The target is a cullin neddylation domain-containing protein from Anisakis simplex.

Target sequence: MQNGKEQNRGRINLIGRLQLSTEPSHQAEHDDIIALRVFRIQEAIVKVMKVRKKCQSAQLQTELIELLKHMFQPSRKLIKEQIEWLIENRFIARDPSDFNTFLYVS

Starting nanobody, numbered sequentially along the chain: QVQLQESGGGLVQAGSSLRLACAATGSISGIISMGWYRQAPGKQRGMVAIILYFGITSYADSVKGRFTISRDNAKNTVYLQMNSLKPEDTATYYCHASALNTPDDDDPYYQYWGQGTQVTVSS

This is the structural model for those sequences.
Amino acid sequence: MQNGKEQNRGRINLIGRLQLSTEPSHQAEHDDIIALRVFRIQEAIVKVMKVRKKCQSAQLQTELIELLKHMFQPSRKLIKEQIEWLIENRFIARDPSDFNTFLYVS
Amino acid sequence: QVQLQESGGGLVQAGSSLRLACAATGSISGIISMGWYRQAPGKQRGMVAIILYFGITSYADSVKGRFTISRDNAKNTVYLQMNSLKPEDTATYYCHASALNTPDDDDPYYQYWGQGTQVTVSS
């Protein structure tokens, strides 16, 4: 909980300082927020899976929502999209014996 | 749009090291991952290493322990430190980035590729 007054600057400042407020600047701030949420969801998925090694889809969803709720309300659709992306890119895998179970890829 | 500029390739002897760099410019706020792929003549392009924004990495088995990917988020640059190079590492190395798409596209991600840099490892 750093600098509540500077929250927008700190949260959006992924590649530099906050931009001036204009119509393009508002779109850039929105895109930065979406990107940060994706980064946090990916980080959380990998961290949970690294600890658990094996985790059912429903359990993973519940744990991610709990872990992330202090920052934002993650959507189930966005979580599912990041899980699929991480599988495609070999960070995690589906259990061959149960497609609703994920495995950590070390 | 995102542009990727690679550097650092070359011809080296087996056992040597090289460091590749790839700088990303343009609409870079949406980049969720960067990485390196390689393609040798007669082979399919294959993943070498991927790094996520917060530093989580994945490597191909053939390079694990020898190659290290890192990312400088302030410069939007990724590096591939390649140690203990072998002749079988000879390939064109491509920088790759995945970025979030605009809301009105069917594909949730754009893929961006560099032009490639040649790495040749002689015995």

All structures and effects on binding here are computed predictions, not measurements.

## Trial 1: Tyr53Trp

If Tyr53Trp is tested, it should come out about level with the incumbent, here the starting nanobody. This CDR2 residue keeps its contact with target Phe39, and the larger ring also reaches Glu43. As the pose shifts, binder Met47 meets target Arg90, binder Phe54 trades Phe39 and Arg40 for Gln42 and Val46, and binder Ile32 leaves Trp85. Gains and losses may cancel, and Tyr53 stays.

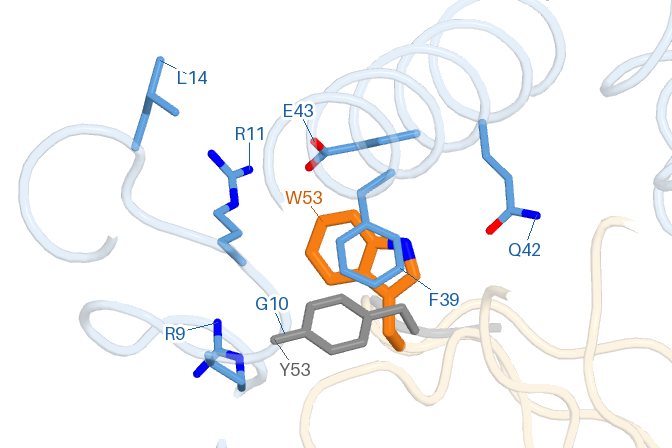
Tyr53Trp near target Phe39, Gln42 and Glu43, with the old side chain gray, the new one orange and target residues blue. Each close-up shows one of several predicted models, with close polar atoms joined by dashes; some don't hold up in repeat predictions, and the text doesn't count them.

## Trial 2: Ser29His

Bearing Ser29His, the binder is predicted to bind with roughly unchanged strength. In CDR1, Ser29 hydrogen-bonds to target Asp32. Histidine keeps that bond and also rests against the aspartate in a shifted pose. Either polar side chain seems adequate, and the incumbent is retained.

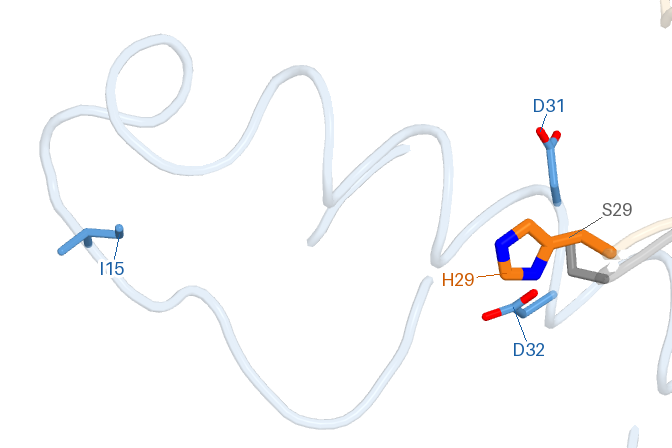
Ser29His beside target Asp31 and Asp32.

## Trial 3: Tyr109Phe

Tyr109Phe leaves predicted binding about as it is. The CDR3 tyrosine lies against target Trp85 and hydrogen-bonds to Gln82. Phenylalanine loses the bond but keeps the Trp85 contact as the pose moves, suggesting that the ring matters more than the hydroxyl here. Tyr109 remains.

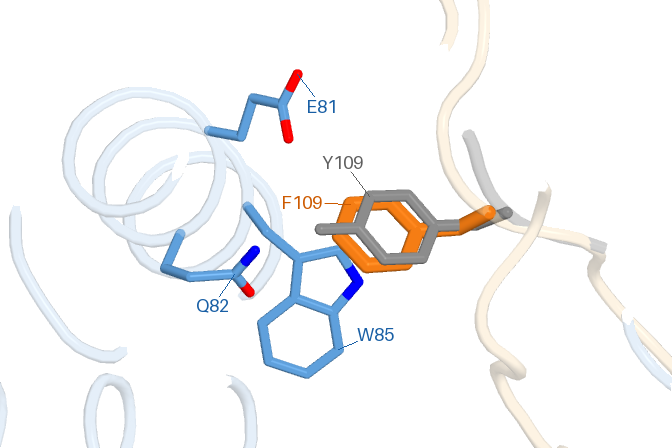
Tyr109Phe near target Gln82 and Trp85, with the old binder overlaid on the new pose.

## Trial 4: Tyr53Asp

Next to the incumbent, the Tyr53Asp variant is predicted to bind far worse. Tyrosine sits against target Phe39, whereas the aspartate variant cannot be placed reliably on the target. A short, charged side chain is probably a poor partner for that nonpolar ring. The mutation is dropped.

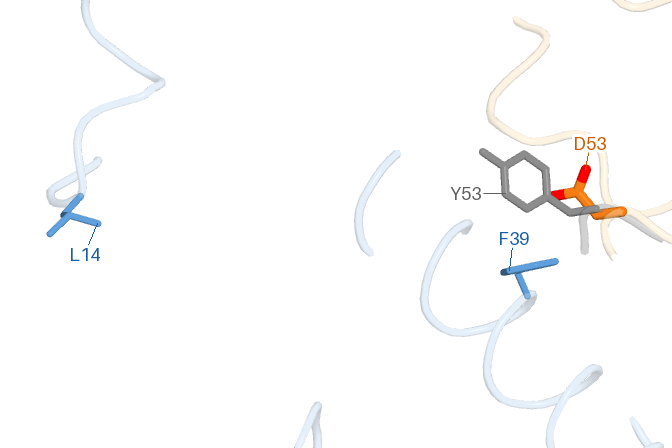
Tyr53Asp near target Leu14 and Phe39.

## Trial 5: Phe54Arg

If Phe54Arg is tested, it should fall far behind the incumbent. In CDR2, Phe54 lies across a helical stretch of the target, touching Leu36, Phe39, Arg40 and Glu43. No dependable pose emerges with arginine. Although it could in principle pair with Glu43, it likely replaces the broad nonpolar ring poorly and brings positive charge near Arg40. Phe54 stays.

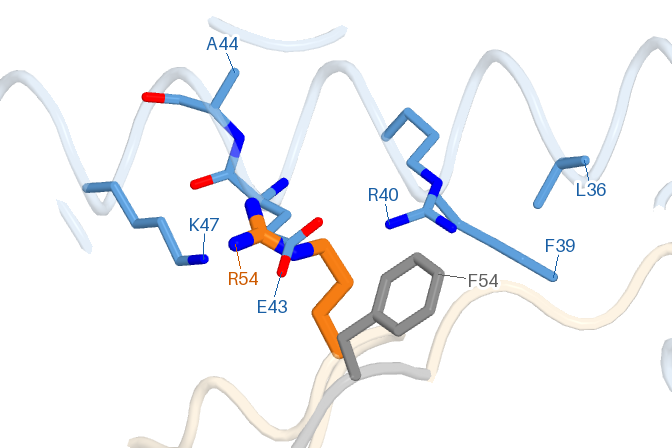
Phe54Arg overlaid on the earlier pose, near target Leu36, Phe39, Arg40 and Glu43.

## Trial 6: Phe54Ile

Bearing Phe54Ile, the binder is expected to bind much less strongly. The phenylalanine's contacts with target Leu36, Phe39, Arg40 and Glu43 give way to an uncertain pose. Hydrophobicity alone appears insufficient, perhaps because a shorter side chain that branches next to the backbone cannot cover the same surface. The incumbent stands.

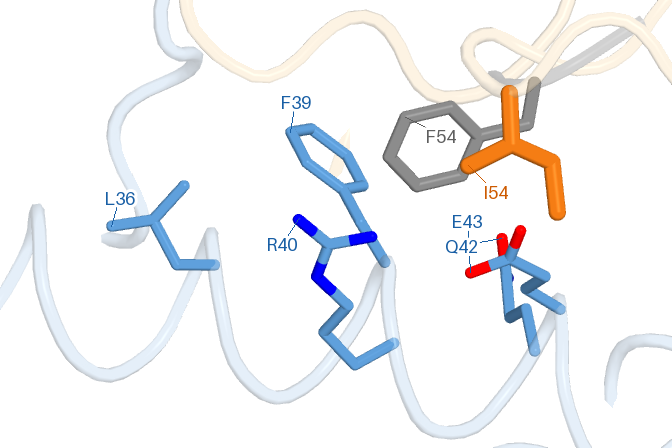
Phe54Ile near target Leu36, Phe39, Arg40 and Glu43.

## Trial 7: Ile50Val

What Ile50Val does to predicted binding is weaken it greatly. Ile50, in CDR2, touches target Asn89 and the loop residue Phe91, while the valine variant has no trustworthy placement. Valine is just one carbon shorter, so the fit here may be tight, though the contacts do not account for so large a loss. Ile50 is kept.

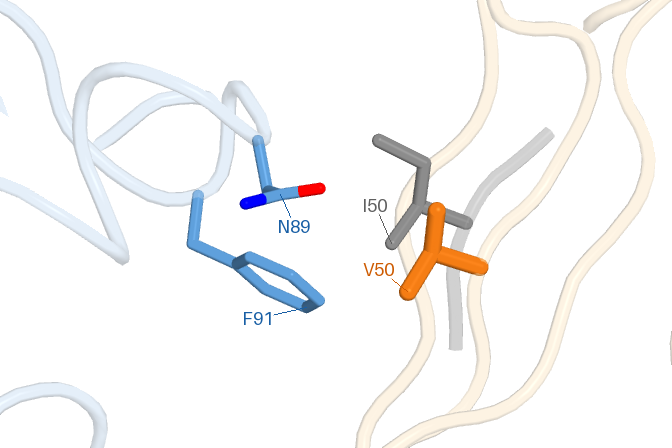
Ile50Val beside target Asn89 and Phe91.

## Trial 8: Tyr53Phe

Next to the incumbent, the Tyr53Phe variant binds worse in the prediction. Phenylalanine retains the kind of ring that meets target Phe39, yet the pose becomes uncertain. Since tryptophan is tolerated and aspartate is not, the position may prefer a large aromatic carrying a polar group. No tyrosine hydrogen bond to the target is seen to support this. Tyr53 stays.

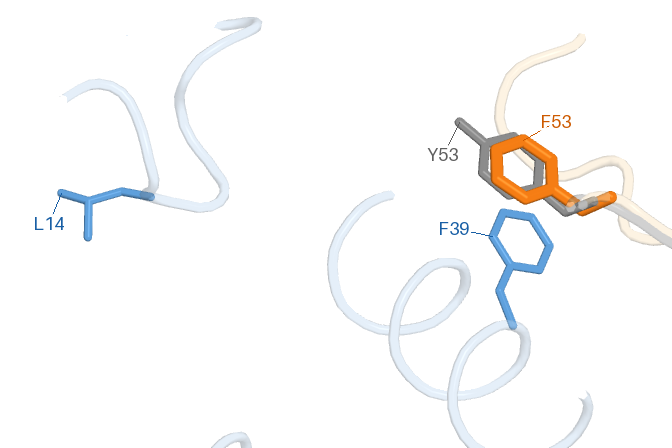
Tyr53Phe near target Leu14 and Phe39.

## Trial 9: Ser58Asn

If Ser58Asn is tested, it should come out ahead of the incumbent. Ser58, in CDR2, only leans on target Phe91. In a shifted pose, asparagine keeps that contact and hydrogen-bonds to the backbone of target Asn89 and Arg90. Its longer reach and amide group plausibly suit the exposed backbone there. This variant becomes the incumbent.

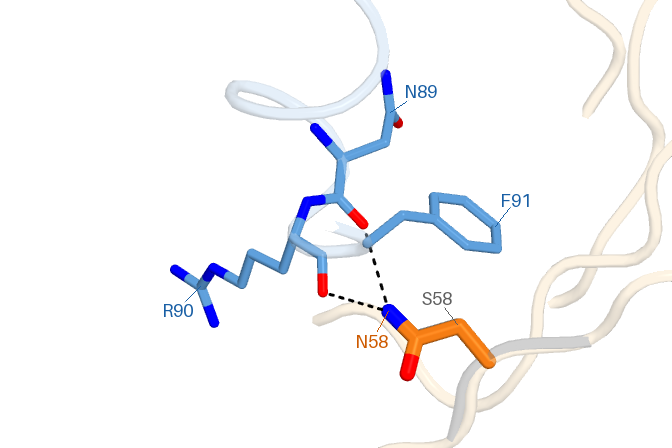
Ser58Asn near target Asn89, Arg90 and Phe91, with the old binder overlaid on the new pose.

## Trial 10: Phe54His

Bearing Phe54His, the binder is predicted to bind far less strongly. In the incumbent, Phe54 contacts target Phe39, Arg40 and Glu43, but with histidine the complex is not modelled convincingly. A flat ring is apparently not enough when it is smaller and more polar. The mutation is discarded.

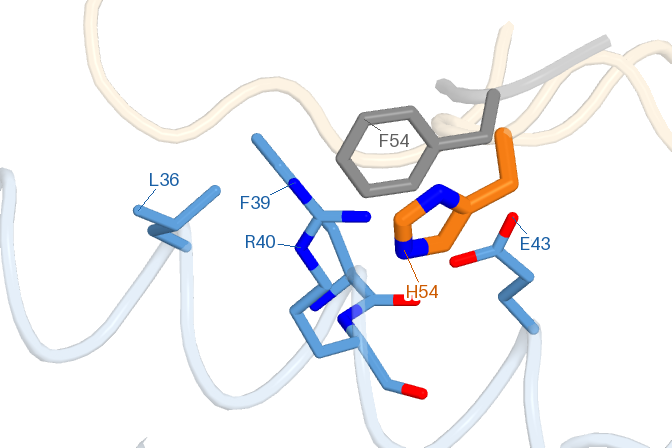
Phe54His overlaid on the earlier pose, near target Phe39, Arg40 and Glu43.

## Trial 11: Phe54Leu

Phe54Leu weakens predicted binding. Leucine touches the same target residues as phenylalanine: Phe39, Arg40 and Glu43. The loss is milder than with isoleucine, arginine or histidine, which suggests that leucine partly mimics the ring's shape and nonpolar character while covering the patch less fully. Phe54 is retained.

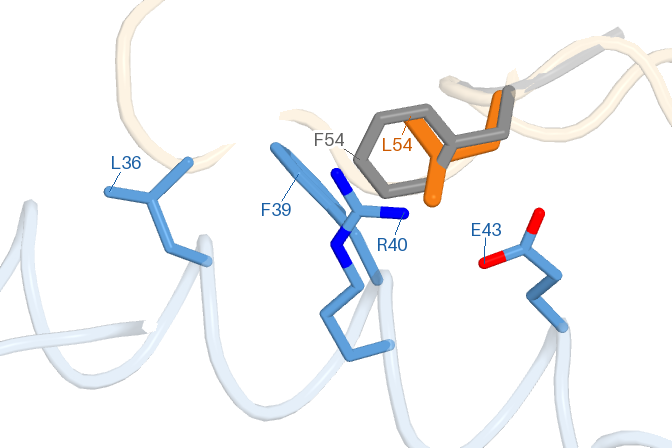
Phe54Leu against target Phe39, Arg40 and Glu43.

## Trial 12: Tyr109Arg

Next to the incumbent, the Tyr109Arg variant is expected to bind worse. Arginine keeps contact with target Trp85 and exchanges the Gln82 hydrogen bond for a salt bridge with Glu88. The pose moves, and binder Ser29 loses its bond to target Asp32. Given that phenylalanine is tolerated, the cost more likely comes from losing the ring or shifting the binder than from losing the hydroxyl. Tyr109 stays.

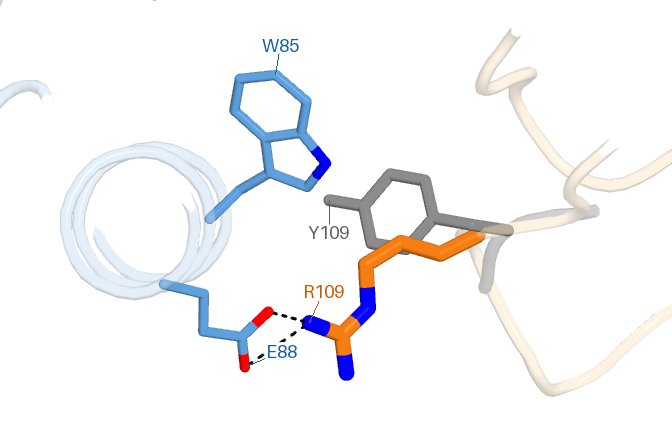
Tyr109Arg near target Trp85 and Glu88, with the old binder overlaid on the new pose.

## Trial 13: Ile31Val

If Ile31Val is tested, it should outperform the incumbent. Both side chains at this CDR1 position only graze target Phe39, so the contacts do not explain the gain. An effect on the loop's own shape is possible. Val31 joins Asn58 in the new incumbent.

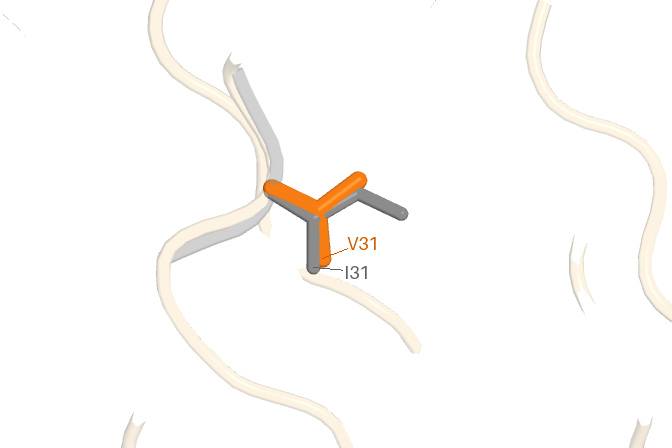
Ile31Val with the old binder overlaid on the new pose and no target residue close enough to draw.

## Trial 14: Leu100Asn

Bearing Leu100Asn, the binder is predicted to bind less strongly. The CDR3 leucine rests on target Ala35 and Val38, whereas asparagine makes no lasting contact. The pose shifts and binder Pro103 meets target Ile34 and Val38, apparently without compensating. A polar amide seems ill suited to this nonpolar helix face, and Leu100 is kept.

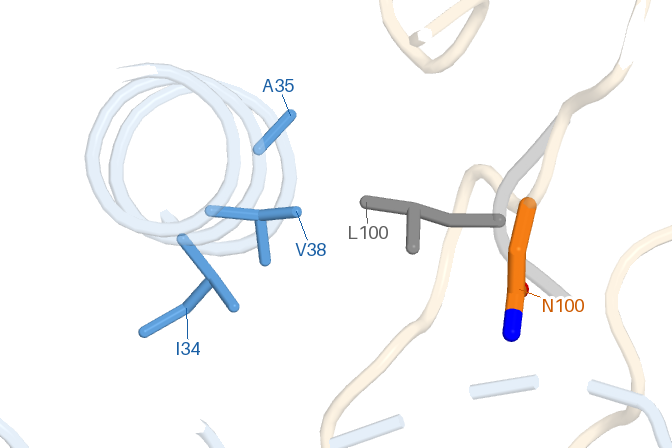
Leu100Asn near target Ile34, Ala35 and Val38.

## Trial 15: Ile56Tyr

What Ile56Tyr does to modelled binding is weaken it sharply. Ile56, in CDR2, spans Glu43 and Val46 on a target helix and Phe91 in a target loop. Tyrosine retains only Val46. The long, rigid ring probably cannot settle into the space that the compact isoleucine fills. The incumbent is unchanged.

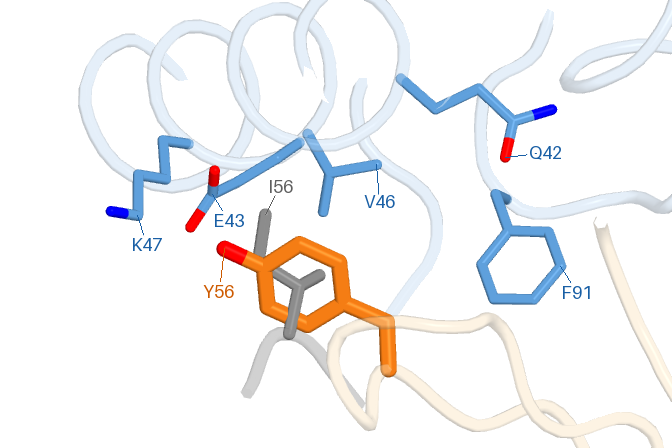
Ile56Tyr among target Glu43, Val46, Lys47 and Phe91.

## Trial 16: Ile32Ala

Next to the incumbent, the Ile32Ala variant is predicted to bind better. Alanine at this CDR1 position still touches target Phe39 and Trp85, as isoleucine does. Elsewhere, binder Tyr53 gains target Leu36, binder Leu100 gains Phe39, and binder Tyr109 forms a hydrogen bond to Gln42. Removing bulk may let the surrounding loops settle closer. Ala32 is carried forward with Val31 and Asn58.

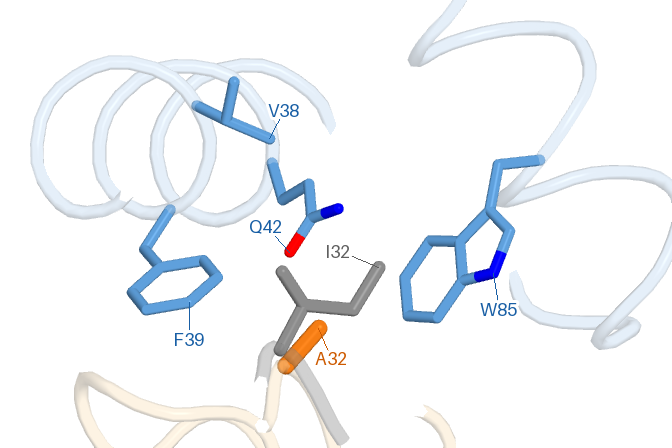
Ile32Ala near target Val38, Phe39, Gln42 and Trp85.

## Trial 17: Phe54Asp

If Phe54Asp is tested, it should trail the incumbent by a wide margin. Where phenylalanine covers target Phe39, Arg40 and Glu43, aspartate yields no reliable complex. It removes the nonpolar surface and may repel Glu43. With both charges faring badly, this patch seems to favor nonpolar coverage over charge pairing. Phe54 stays.

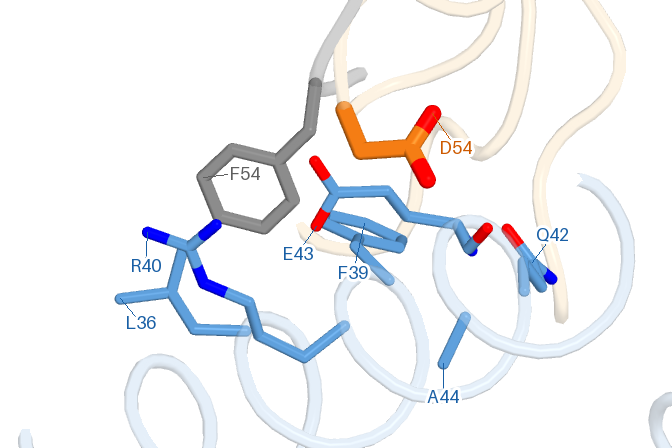
Phe54Asp overlaid on the earlier pose, near target Phe39, Arg40 and Glu43.

## Trial 18: Ser33Thr

Bearing Ser33Thr, the binder is expected to bind much less strongly. Serine and threonine at this CDR1 position both touch target Trp85, so the contacts leave the loss unexplained. The extra methyl group could crowd the tryptophan or the binder's own loops. Ser33 is retained.

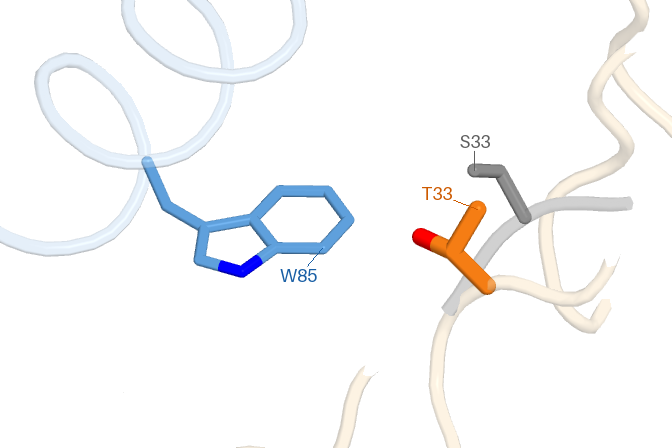
Ser33Thr against target Trp85.

## Trial 19: Gly30Leu

Gly30Leu weakens predicted binding. Glycine, in CDR1, only brushes target Ala35 and Phe39. Leucine engages both, along with Asp32 and Leu36, but binder Ala32 loses target Trp85. The added bulk may prop the loop away from the tryptophan, or the backbone may need glycine's flexibility. The mutation is dropped.

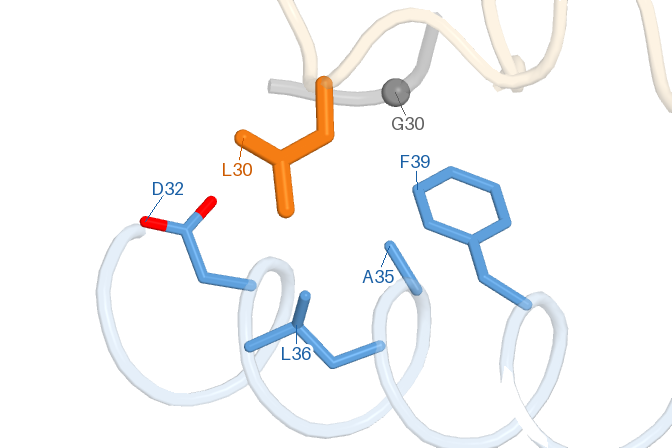
Gly30Leu near target Asp32, Ala35, Leu36 and Phe39.

## The best design

The best design combines Ile31Val, Ile32Ala and Ser58Asn. It is predicted to bind far better than the starting nanobody, with a confidently modelled interface.

Final sequence: QVQLQESGGGLVQAGSSLRLACAATGSISGVASMGWYRQAPGKQRGMVAIILYFGITNYADSVKGRFTISRDNAKNTVYLQMNSLKPEDTATYYCHASALNTPDDDDPYYQYWGQGTQVTVSS

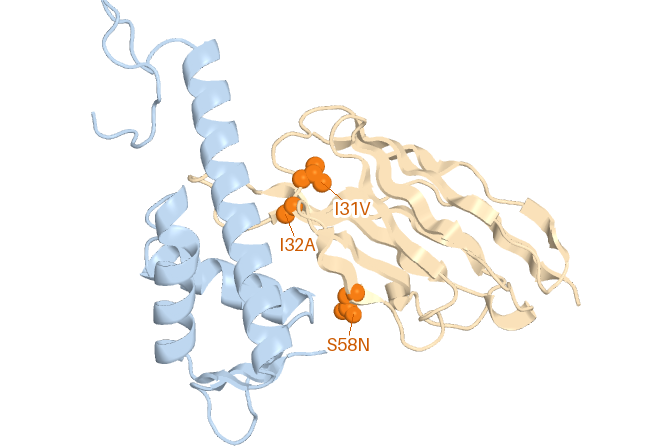
The whole final complex, with the target pale blue, the binder pale orange and the side chains that differ from the start as orange spheres.

## What this target wants from a binder

The predictions favor close, mostly nonpolar contact around target Phe39, Trp85 and Phe91. On the helix bearing Phe39, they favor phenylalanine at binder position 54, tyrosine or tryptophan at 53, and leucine at 100. Around Phe91, they favor isoleucine at binder positions 50 and 56, alongside the untested Leu52. Against Trp85, they favor an aromatic ring at binder position 109 and small side chains, alanine and serine, at 32 and 33. Glycine is preferred at 30 and valine at 31.

Polar groups have a supporting role. Serine or histidine at binder position 29 can bond to target Asp32. Asparagine is favored at 58, although its backbone hydrogen bonds do not persist in the final model. In that model, binder Tyr109 bonds to target Gln42 and Gln82, and framework Lys64 to the backbone of target Ser106.

The predictions argue against aspartate or phenylalanine at binder position 53, every replacement tried at 54, shortening Ile50, a polar amide at 100, and added bulk at 30, 33 or 56. A new salt bridge or extra contacts need not help when existing ones are lost, and the predictions favor trimming a side chain where that lets its neighbors reach the target.